# Fitting a minibinder to a strand edge and a helix on a DUF421 protein

An exposed β-strand offers backbone groups that can trade hydrogen bonds with water or with a partner, while nearby hydrophobic side chains offer surface to bury. The chemical problem is to engage both without stranding the charged groups around them. This was the situation at the site on the DUF421 domain-containing protein from a Clostridiaceae bacterium. Nothing here comes from a binding measurement; every structure and effect is a prediction.

Target sequence: MNLERDVDRWVLQELVTYYFGLGSENMEFNVSTDHCGNLTIHASGKIPFIDELPLDELRRSLNNGRAAEVELYYGQLAEVQQGEVNLQLLGDLIDWGKVTIANDVLYISVFRNNNL

Starting minibinder, 68 residues: MRSVKLRIFVVFARDDDDLPLVIVYVSYRDDGDGSYTYTIRIRVSRKDKVILQVLRLAVILIFAIIER

A model of the two together, with the target as the first chain:
């Protein structure tokens, strides 16, 4: 069973969905796995209407803490979402995240530890 | 350790549009210490829900290739 690889894929999927839902037409994701299997994703994309982005809510959602029970049922939860971004699901899959804005580019970095 | 480049190009065209709706480029770098980095660049030209399904499939394909 490749549960940890499935979760890594789910994290990327939620990030892609988030940027697309914000109207980004060009996005980049640097997906890194270190020798211990820890995941880091650096996402970037130009966002229209970036001044309207609720940064405090985004930062809180990414740092609410990982929820192991969500990982077991993610597939069912994602299908219910039907393409809408769910920041709670993304935050439940990661250990922490950082958000930075420069010009009209939204930068999100997320981290997920594998040694649990 | 050698670097390996992997490119994935996904095209979705509409009836009156020969231009690609989604372009996905993937490259891969082995850092030589057991670490890897995949760079995934995505360009979309429309914002409807059909594109989300294409993006979901692209992510699935990327990870299927990684697992090999």
């Amino acid at each position: 069973m490749n549960l940890e690889r499935d979760v890594d894929r789910w994290v990327l999927q939620e990030l892609v969905t988030y940027y697309f839902g914000l109207g980004s037409e060009n996005m980049e994701f640097n997906v890194s796995t270190d020798h211990c299997g820890n995941l880091t994703i650096h996402a970037s994309g130009k966002i229209p209407f970036i001044d309207e982005l609720p940064l405090d809510e985004l930062r809180r959602s990414l740092n609410n803490g990982r929820a192991a029970e969500v990982e077991l049922y993610y597939g069912q939860l994602a299908e219910v979402q039907q393409g809408e971004v769910n920041l709670q699901l993304l935050g439940d899959l990661i250990d922490w995240g950082k958000v930075t804005i420069a010009n009209d580019v939204l930068y999100i970095s997320v981290f997920r530890n594998n040694n649990l | 350790m050698r670097s390996v480049k992997l490119r994935i190009f996904v095209v979705f065209a509409r009836d009156d549009d020969d231009l690609p709706l989604v372009i996905v480029y993937v490259s891969y770098r082995d850092d030589g210490d057991g670490s890897y980095t995949y760079t995934i660049r995505i360009r979309v030209s429309r914002k409807d829900k059909v594109i989300l399904q294409v993006l979901r499939l692209a992510v699935i394909l990327i990870f299927a290739i990684i697992e090999r």

The binder's third strand paired with the target's backbone from Glu25 to Thr33, and its helix lay along a helical stretch from target Arg5 to Phe20. Each round mutated the binder and compared the result with the template, the best design up to that point.

## Round 1: Tyr38→Leu

Tyr38→Leu, in the third strand, raised predicted affinity and became part of the template. Tyrosine had bonded to target Val31 through the backbone alone. Leucine kept that pairing and also nestled against the valine, probably because a smaller aliphatic side chain fitted better there. Binder Tyr36 also gained contact with target Arg5 and a hydrogen bond to Asp8, so the benefit may have been partly indirect.

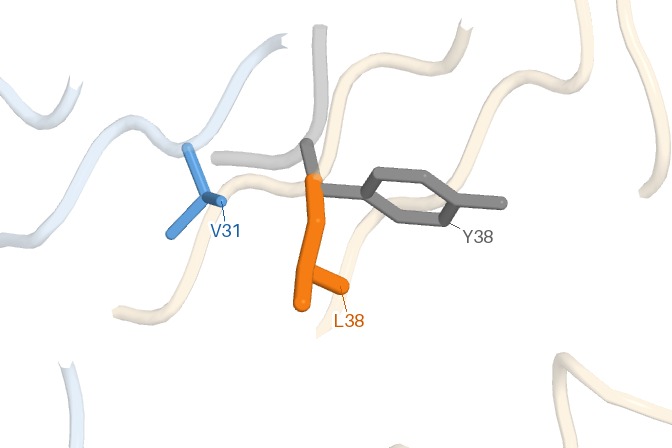
Tyr38→Leu beside target Val31, with the old side chain in gray, the new one in orange and the target in blue. Here and below, any dashes link polar atoms that lie close in one sampled model; the text follows the consensus of the predictions, so the two can differ.

## Round 2: Tyr36→Val and Lys47→Phe

With Tyr36→Val and Lys47→Phe, predicted affinity held steady, and the template stayed. On the third strand, valine kept the backbone pairing with target Thr33 and touched Leu3, but lost tyrosine's contacts with Arg5, Asp8 and Val31. In the binder's loop, phenylalanine exchanged lysine's salt bridge to target Glu25 for packing against Phe20 and Gly23 through Glu25. The two effects could have been small or could have cancelled.

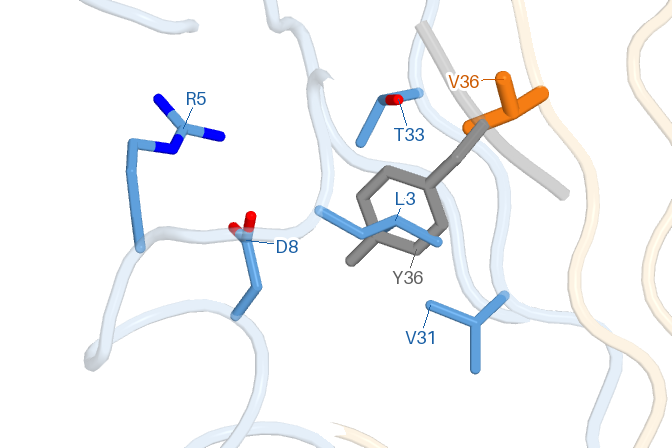
Tyr36→Val with target Leu3, Arg5, Asp8, Val31 and Thr33.

## Round 3: Ile42→His and Phe63→Leu

Predicted affinity fell sharply with Ile42→His and Phe63→Leu, and both were discarded. Ile42, on the third strand, had rested against target Val16, Met27 and Phe29. The pose shifted, leaving histidine by Phe20 and Ser24, with its backbone paired to Glu25 instead of Met27. On the binder's helix, Leu63 retained target Leu12 but lost Asp8 and Arg9. A polar ring plausibly suited the hydrophobic patch poorly, though this round could not separate the mutations.

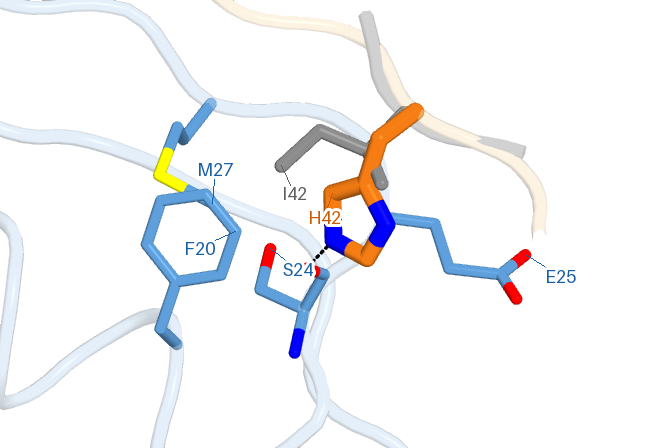
Ile42→His with target Phe20, Ser24, Glu25 and Met27, the old binder overlaid on the new pose.

## Round 4: Ala64→Asp

Ala64→Asp left predicted affinity essentially unchanged and was not kept. Neither side chain at this helix position made lasting contact with the target, so the new charge presumably had little to attract or repel.

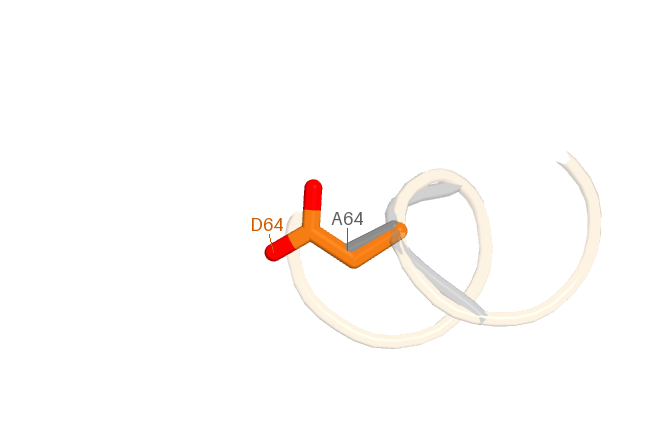
Ala64→Asp, with no target residue near enough to be drawn.

## Round 5: Tyr28→Asn and Glu67→Ile

Together, Tyr28→Asn and Glu67→Ile lowered predicted affinity, so the template stood. Tyr28, on the second strand, had grazed target Arg5, and asparagine lost that touch. At the end of the helix, isoleucine stayed against Arg5, added a backbone hydrogen bond to it and removed a negative charge near target Asp6. These contacts did not explain the fall.

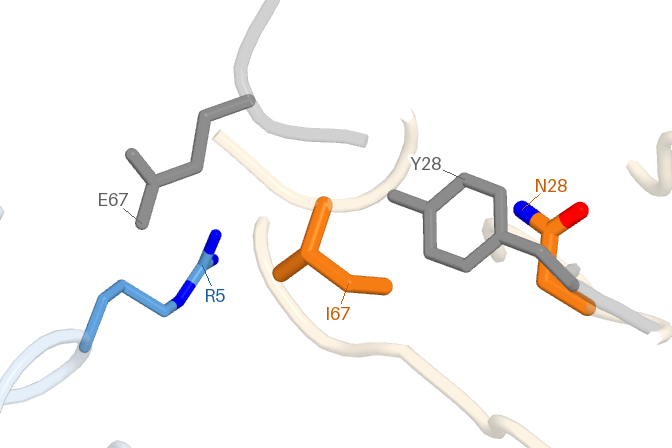
Glu67→Ile and Tyr28→Asn near target Arg5, with the old binder superimposed on the new pose.

## Round 6: Ile60→Ala

Ile60→Ala made no appreciable difference to predicted affinity and was set aside. Both residues only brushed target Arg9 and Gln13, suggesting that this helix position lay at the rim of the interface, where bulk contributed little.

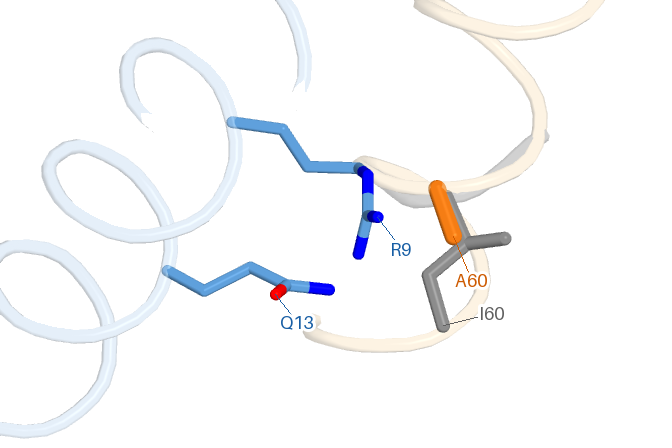
Ile60→Ala near target Arg9 and Gln13.

## Round 7: Leu55→Phe

Leu55→Phe caused a large fall in predicted affinity and was rejected. From the binder's helix, phenylalanine touched target Val16 and Phe20 just as leucine had, but binder Ile42 lost its contact with Val16. The ring may have crowded the space shared by the binder's helix and strand. A larger hydrophobic residue can disturb its neighbours without gaining anything itself.

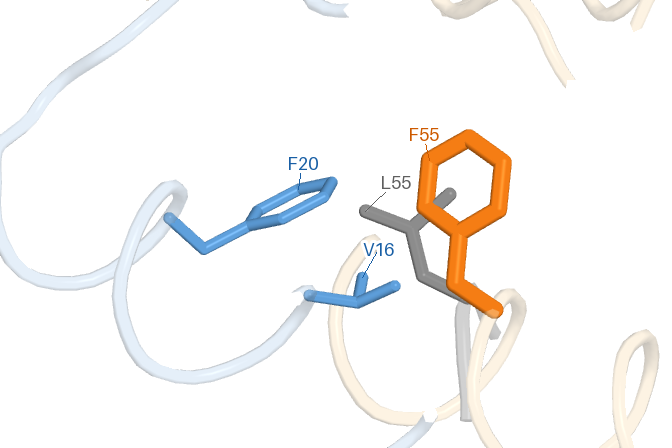
Leu55→Phe beside target Val16 and Phe20.

## Round 8: Tyr36→Lys and Leu52→Met

Predicted affinity stayed level after Tyr36→Lys and Leu52→Met, and neither was adopted. Lysine preserved the backbone pairing with target Thr33, but gave up tyrosine's side-chain contacts and brought a positive charge near Arg5. On the helix, methionine reproduced leucine's contacts with target Thr17, Phe20 and Gly83, as might be expected of a similarly sized nonpolar residue.

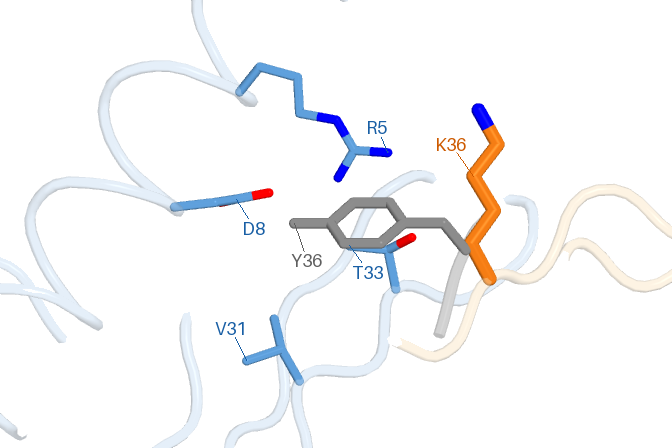
Tyr36→Lys with target Arg5, Asp8, Val31 and Thr33.

## Round 9: Arg41→Gly and Lys47→Asn

The pairing of Arg41→Gly with Lys47→Asn was neutral for predicted affinity, leaving the template in place. Arginine had lain against target Glu28, which glycine hardly reached. Asparagine lost the salt bridge to target Glu25 but touched Phe20 and hydrogen-bonded to its backbone. Neither positive charge appeared essential, perhaps because exposed charges are already well satisfied by water.

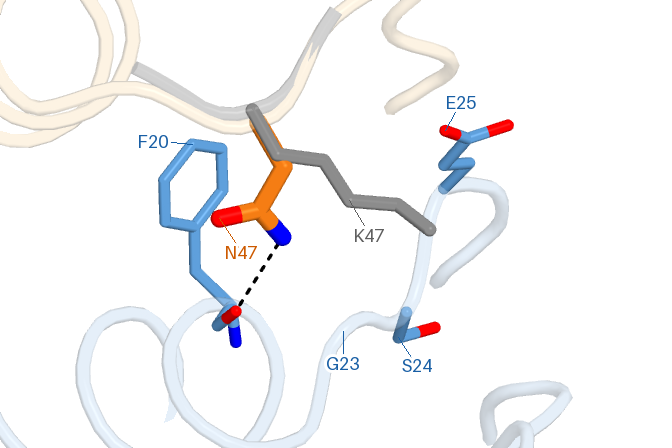
Lys47→Asn with target Phe20, Gly23, Ser24 and Glu25.

## Round 10: Tyr28→Gln and Ile40→Phe

Tyr28→Gln with Ile40→Phe reduced predicted affinity, and both were dropped. Glutamine lost the faint contact with target Arg5. Phe40 kept the third strand's backbone bond to target Phe29 and added packing against Leu12, Phe29 and Val31, while binder Tyr36 lost touch with Val31. Crowding was one possible cause. However, both rounds that replaced binder Tyr28 had fared worse, so the loss of that ring was another.

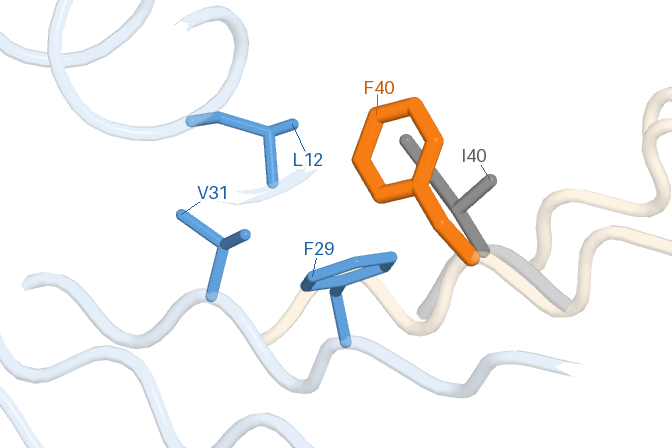
Ile40→Phe among target Leu12, Phe29 and Val31.

## Round 11: Phe63→Leu

On its own, Phe63→Leu lowered predicted affinity and was not retained. Phenylalanine had spanned target Asp8, Arg9 and Leu12, whereas leucine reached only Arg9. A broad ring probably covered this mixed surface better, since even charged side chains have nonpolar stems to lean on. The fall was smaller than in round 3, implying that His42 had added to the damage there.

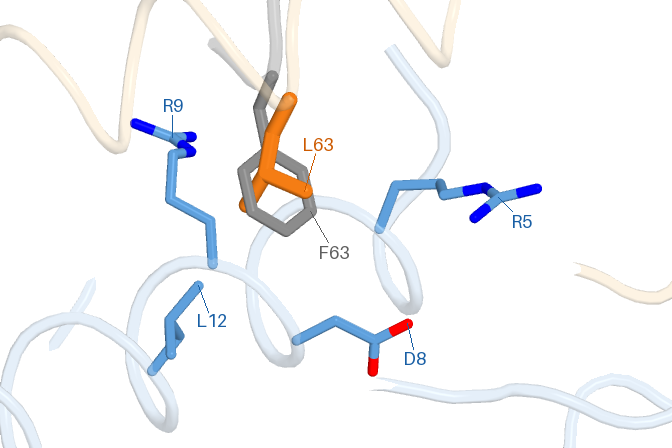
Phe63→Leu with target Arg5, Asp8, Arg9 and Leu12.

## Round 12: Ile60→Gln

Ile60→Gln left predicted affinity where it was, and the template kept isoleucine. Glutamine settled more closely against target Arg9, to no evident benefit. Small, hydrophobic and polar side chains had now all performed alike at this position.

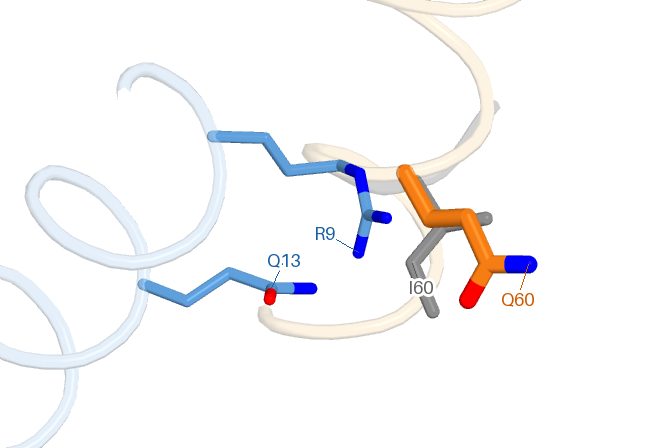
Ile60→Gln near target Arg9 and Gln13.

## Round 13: Ile42→Trp and Leu55→Phe

Predicted affinity fell with Ile42→Trp and Leu55→Phe, and neither went forward. Tryptophan kept the backbone pairing and the contacts with target Met27 and Phe29, but missed Val16. Phe55 touched target Met27 as well as Val16 and Phe20. The fall was milder than with Phe55 alone, so tryptophan may have partly compensated, but the two rings still appeared to fit less well than the original aliphatic pair.

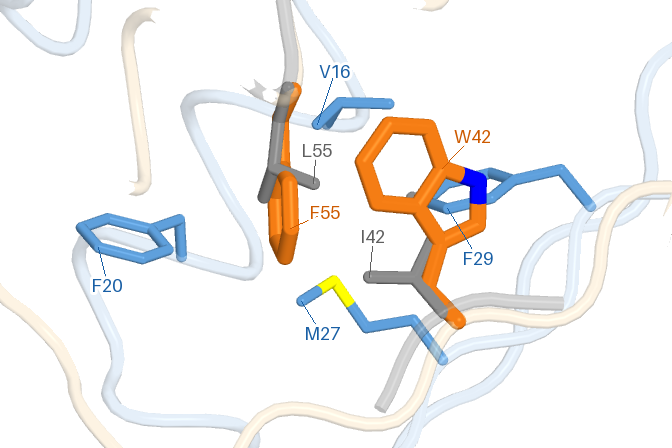
Ile42→Trp and Leu55→Phe with target Val16, Phe20, Met27 and Phe29.

## Round 14: Lys47→Phe and Arg68→Gln

With Lys47→Phe and Arg68→Gln, predicted affinity rose, and both entered the template. Phenylalanine again replaced the salt bridge to target Glu25 with packing against Phe20 and the Gly23–Glu25 loop. The binder's terminal residue made no persistent target contact as either arginine or glutamine. Covering more of Phe20 was a plausible source of the gain, but Phe47 was never tested alone and had brought no rise alongside Val36, so the credit belonged to the pair.

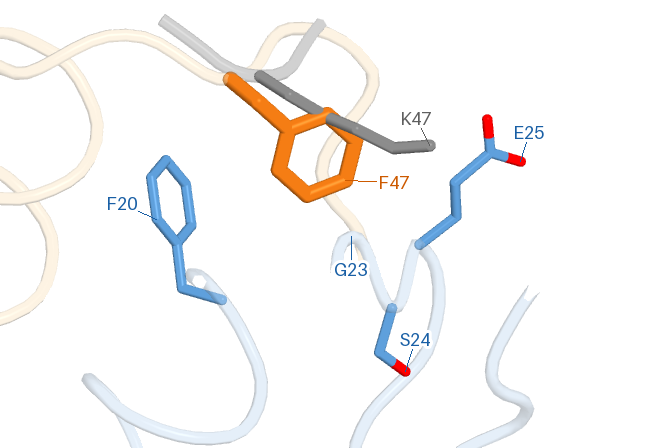
Lys47→Phe with target Phe20, Gly23, Ser24 and Glu25.

## Round 15: Tyr36→Val and Ile40→Leu

On the new template, Tyr36→Val and Ile40→Leu produced no clear change in predicted affinity and were not kept. Valine again traded tyrosine's side-chain contacts for target Leu3, and leucine made the same backbone bond to Phe29 as isoleucine. The strand pairing survived at both positions, which may explain the tolerance.

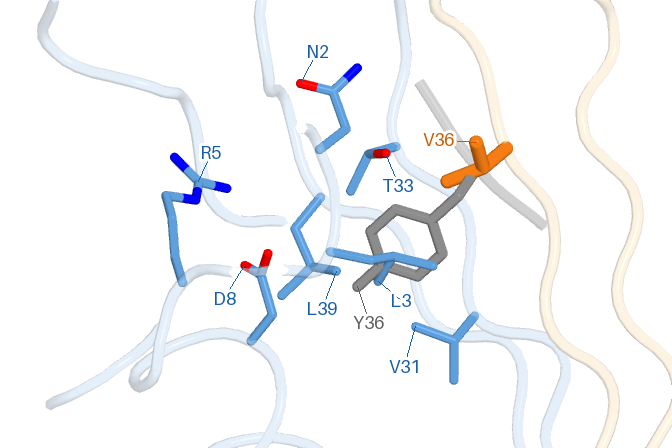
Tyr36→Val with target Asn2, Leu3, Arg5, Asp8, Val31, Thr33 and Leu39.

## Round 16: Asp30→Gln and Phe47→Tyr

Asp30→Gln and Phe47→Tyr left predicted affinity flat, so the template was unchanged. On the second strand, glutamine just reached target Arg5, where aspartate had made no stable contact. Tyrosine stayed against target Phe20 and added hydrogen bonds to the backbone of Gly23, Ser24 and Glu25. Such bonds replace others made with water, which may be why no net gain appeared.

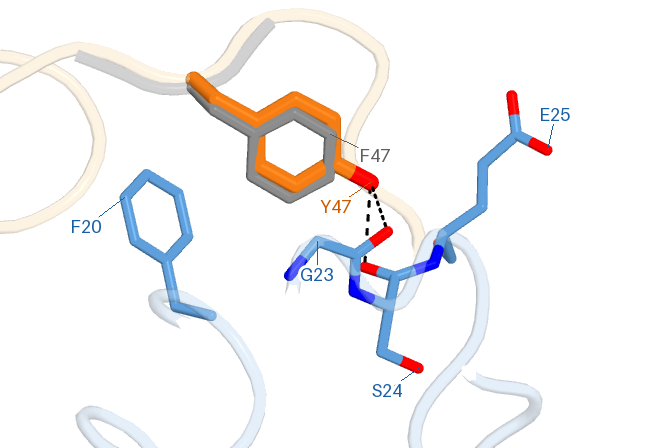
Phe47→Tyr with target Phe20, Gly23, Ser24 and Glu25.

## Round 17: Thr37→Val and Ile51→Leu

Predicted affinity was much the same after Thr37→Val and Ile51→Leu, and neither was carried forward. On the third strand, valine skimmed target Val31 and Ser32 as threonine had. On the helix, leucine took over isoleucine's contact with target Phe20. Both swaps roughly preserved size, consistent with the lack of effect.

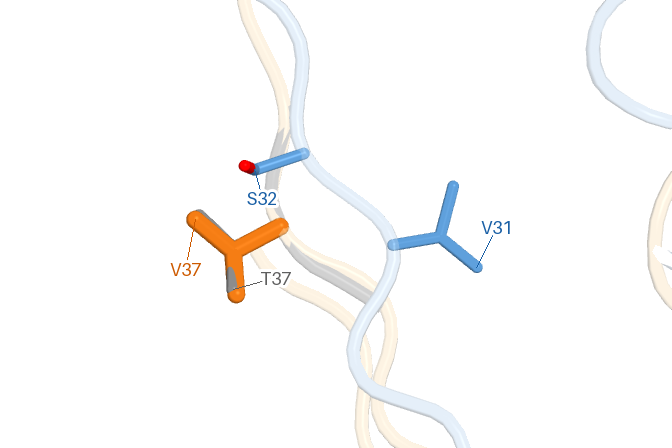
Thr37→Val near target Val31 and Ser32.

## The resulting design

The best design was the template from round 14, carrying Tyr38→Leu, Lys47→Phe and Arg68→Gln. Its predicted affinity was far above that of the starting binder, and its interface was modelled with confidence.

Final sequence: MRSVKLRIFVVFARDDDDLPLVIVYVSYRDDGDGSYTLTIRIRVSRFDKVILQVLRLAVILIFAIIEQ

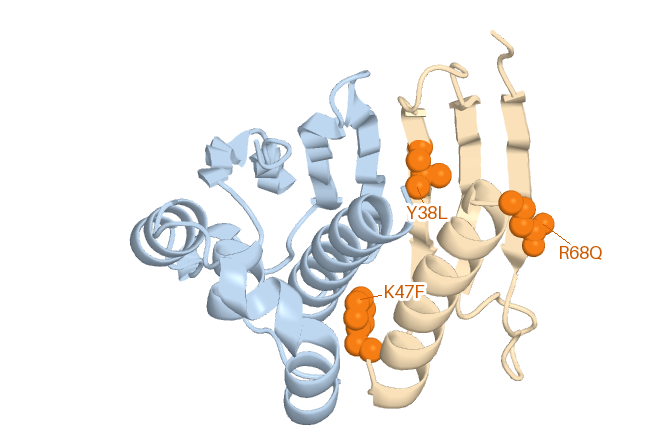
The final complex, with the target in pale blue, the binder in pale orange and the side chains changed from the start as orange spheres.

## What this target wants from a binder

The predictions favored a strand paired along the target's exposed edge, with binder positions 36, 38, 40, 42 and 44 bonding to the backbone of target Thr33, Val31, Phe29, Met27 and Glu25. Leucine was preferred to tyrosine at 38, against Val31.

Beside that strand, they favored closely fitted aliphatic residues over target Val16 and Phe20, especially binder Ile42 and Leu55, with nonpolar side chains at 51 and 52. Aromatic rings suited the two ends of the site: Phe63 over target Asp8 and Arg9, and phenylalanine or tyrosine at 47 against Phe20 and its adjoining loop, although the gain there came together with Gln68. Binder positions 60 and 64 tolerated the changes tried, as did 36, 37 and 41 in paired mutations.

The clearest things to avoid were phenylalanine at 55 and leucine at 63. Predicted affinity also fell in combinations that put histidine or tryptophan at 42, phenylalanine at 40 or isoleucine at 67, or that replaced Tyr28, though their individual roles remained uncertain. Overall, the predictions favored preserving the strand pairing and matching each side chain to the available space over simply adding bulk or hydrogen bonds.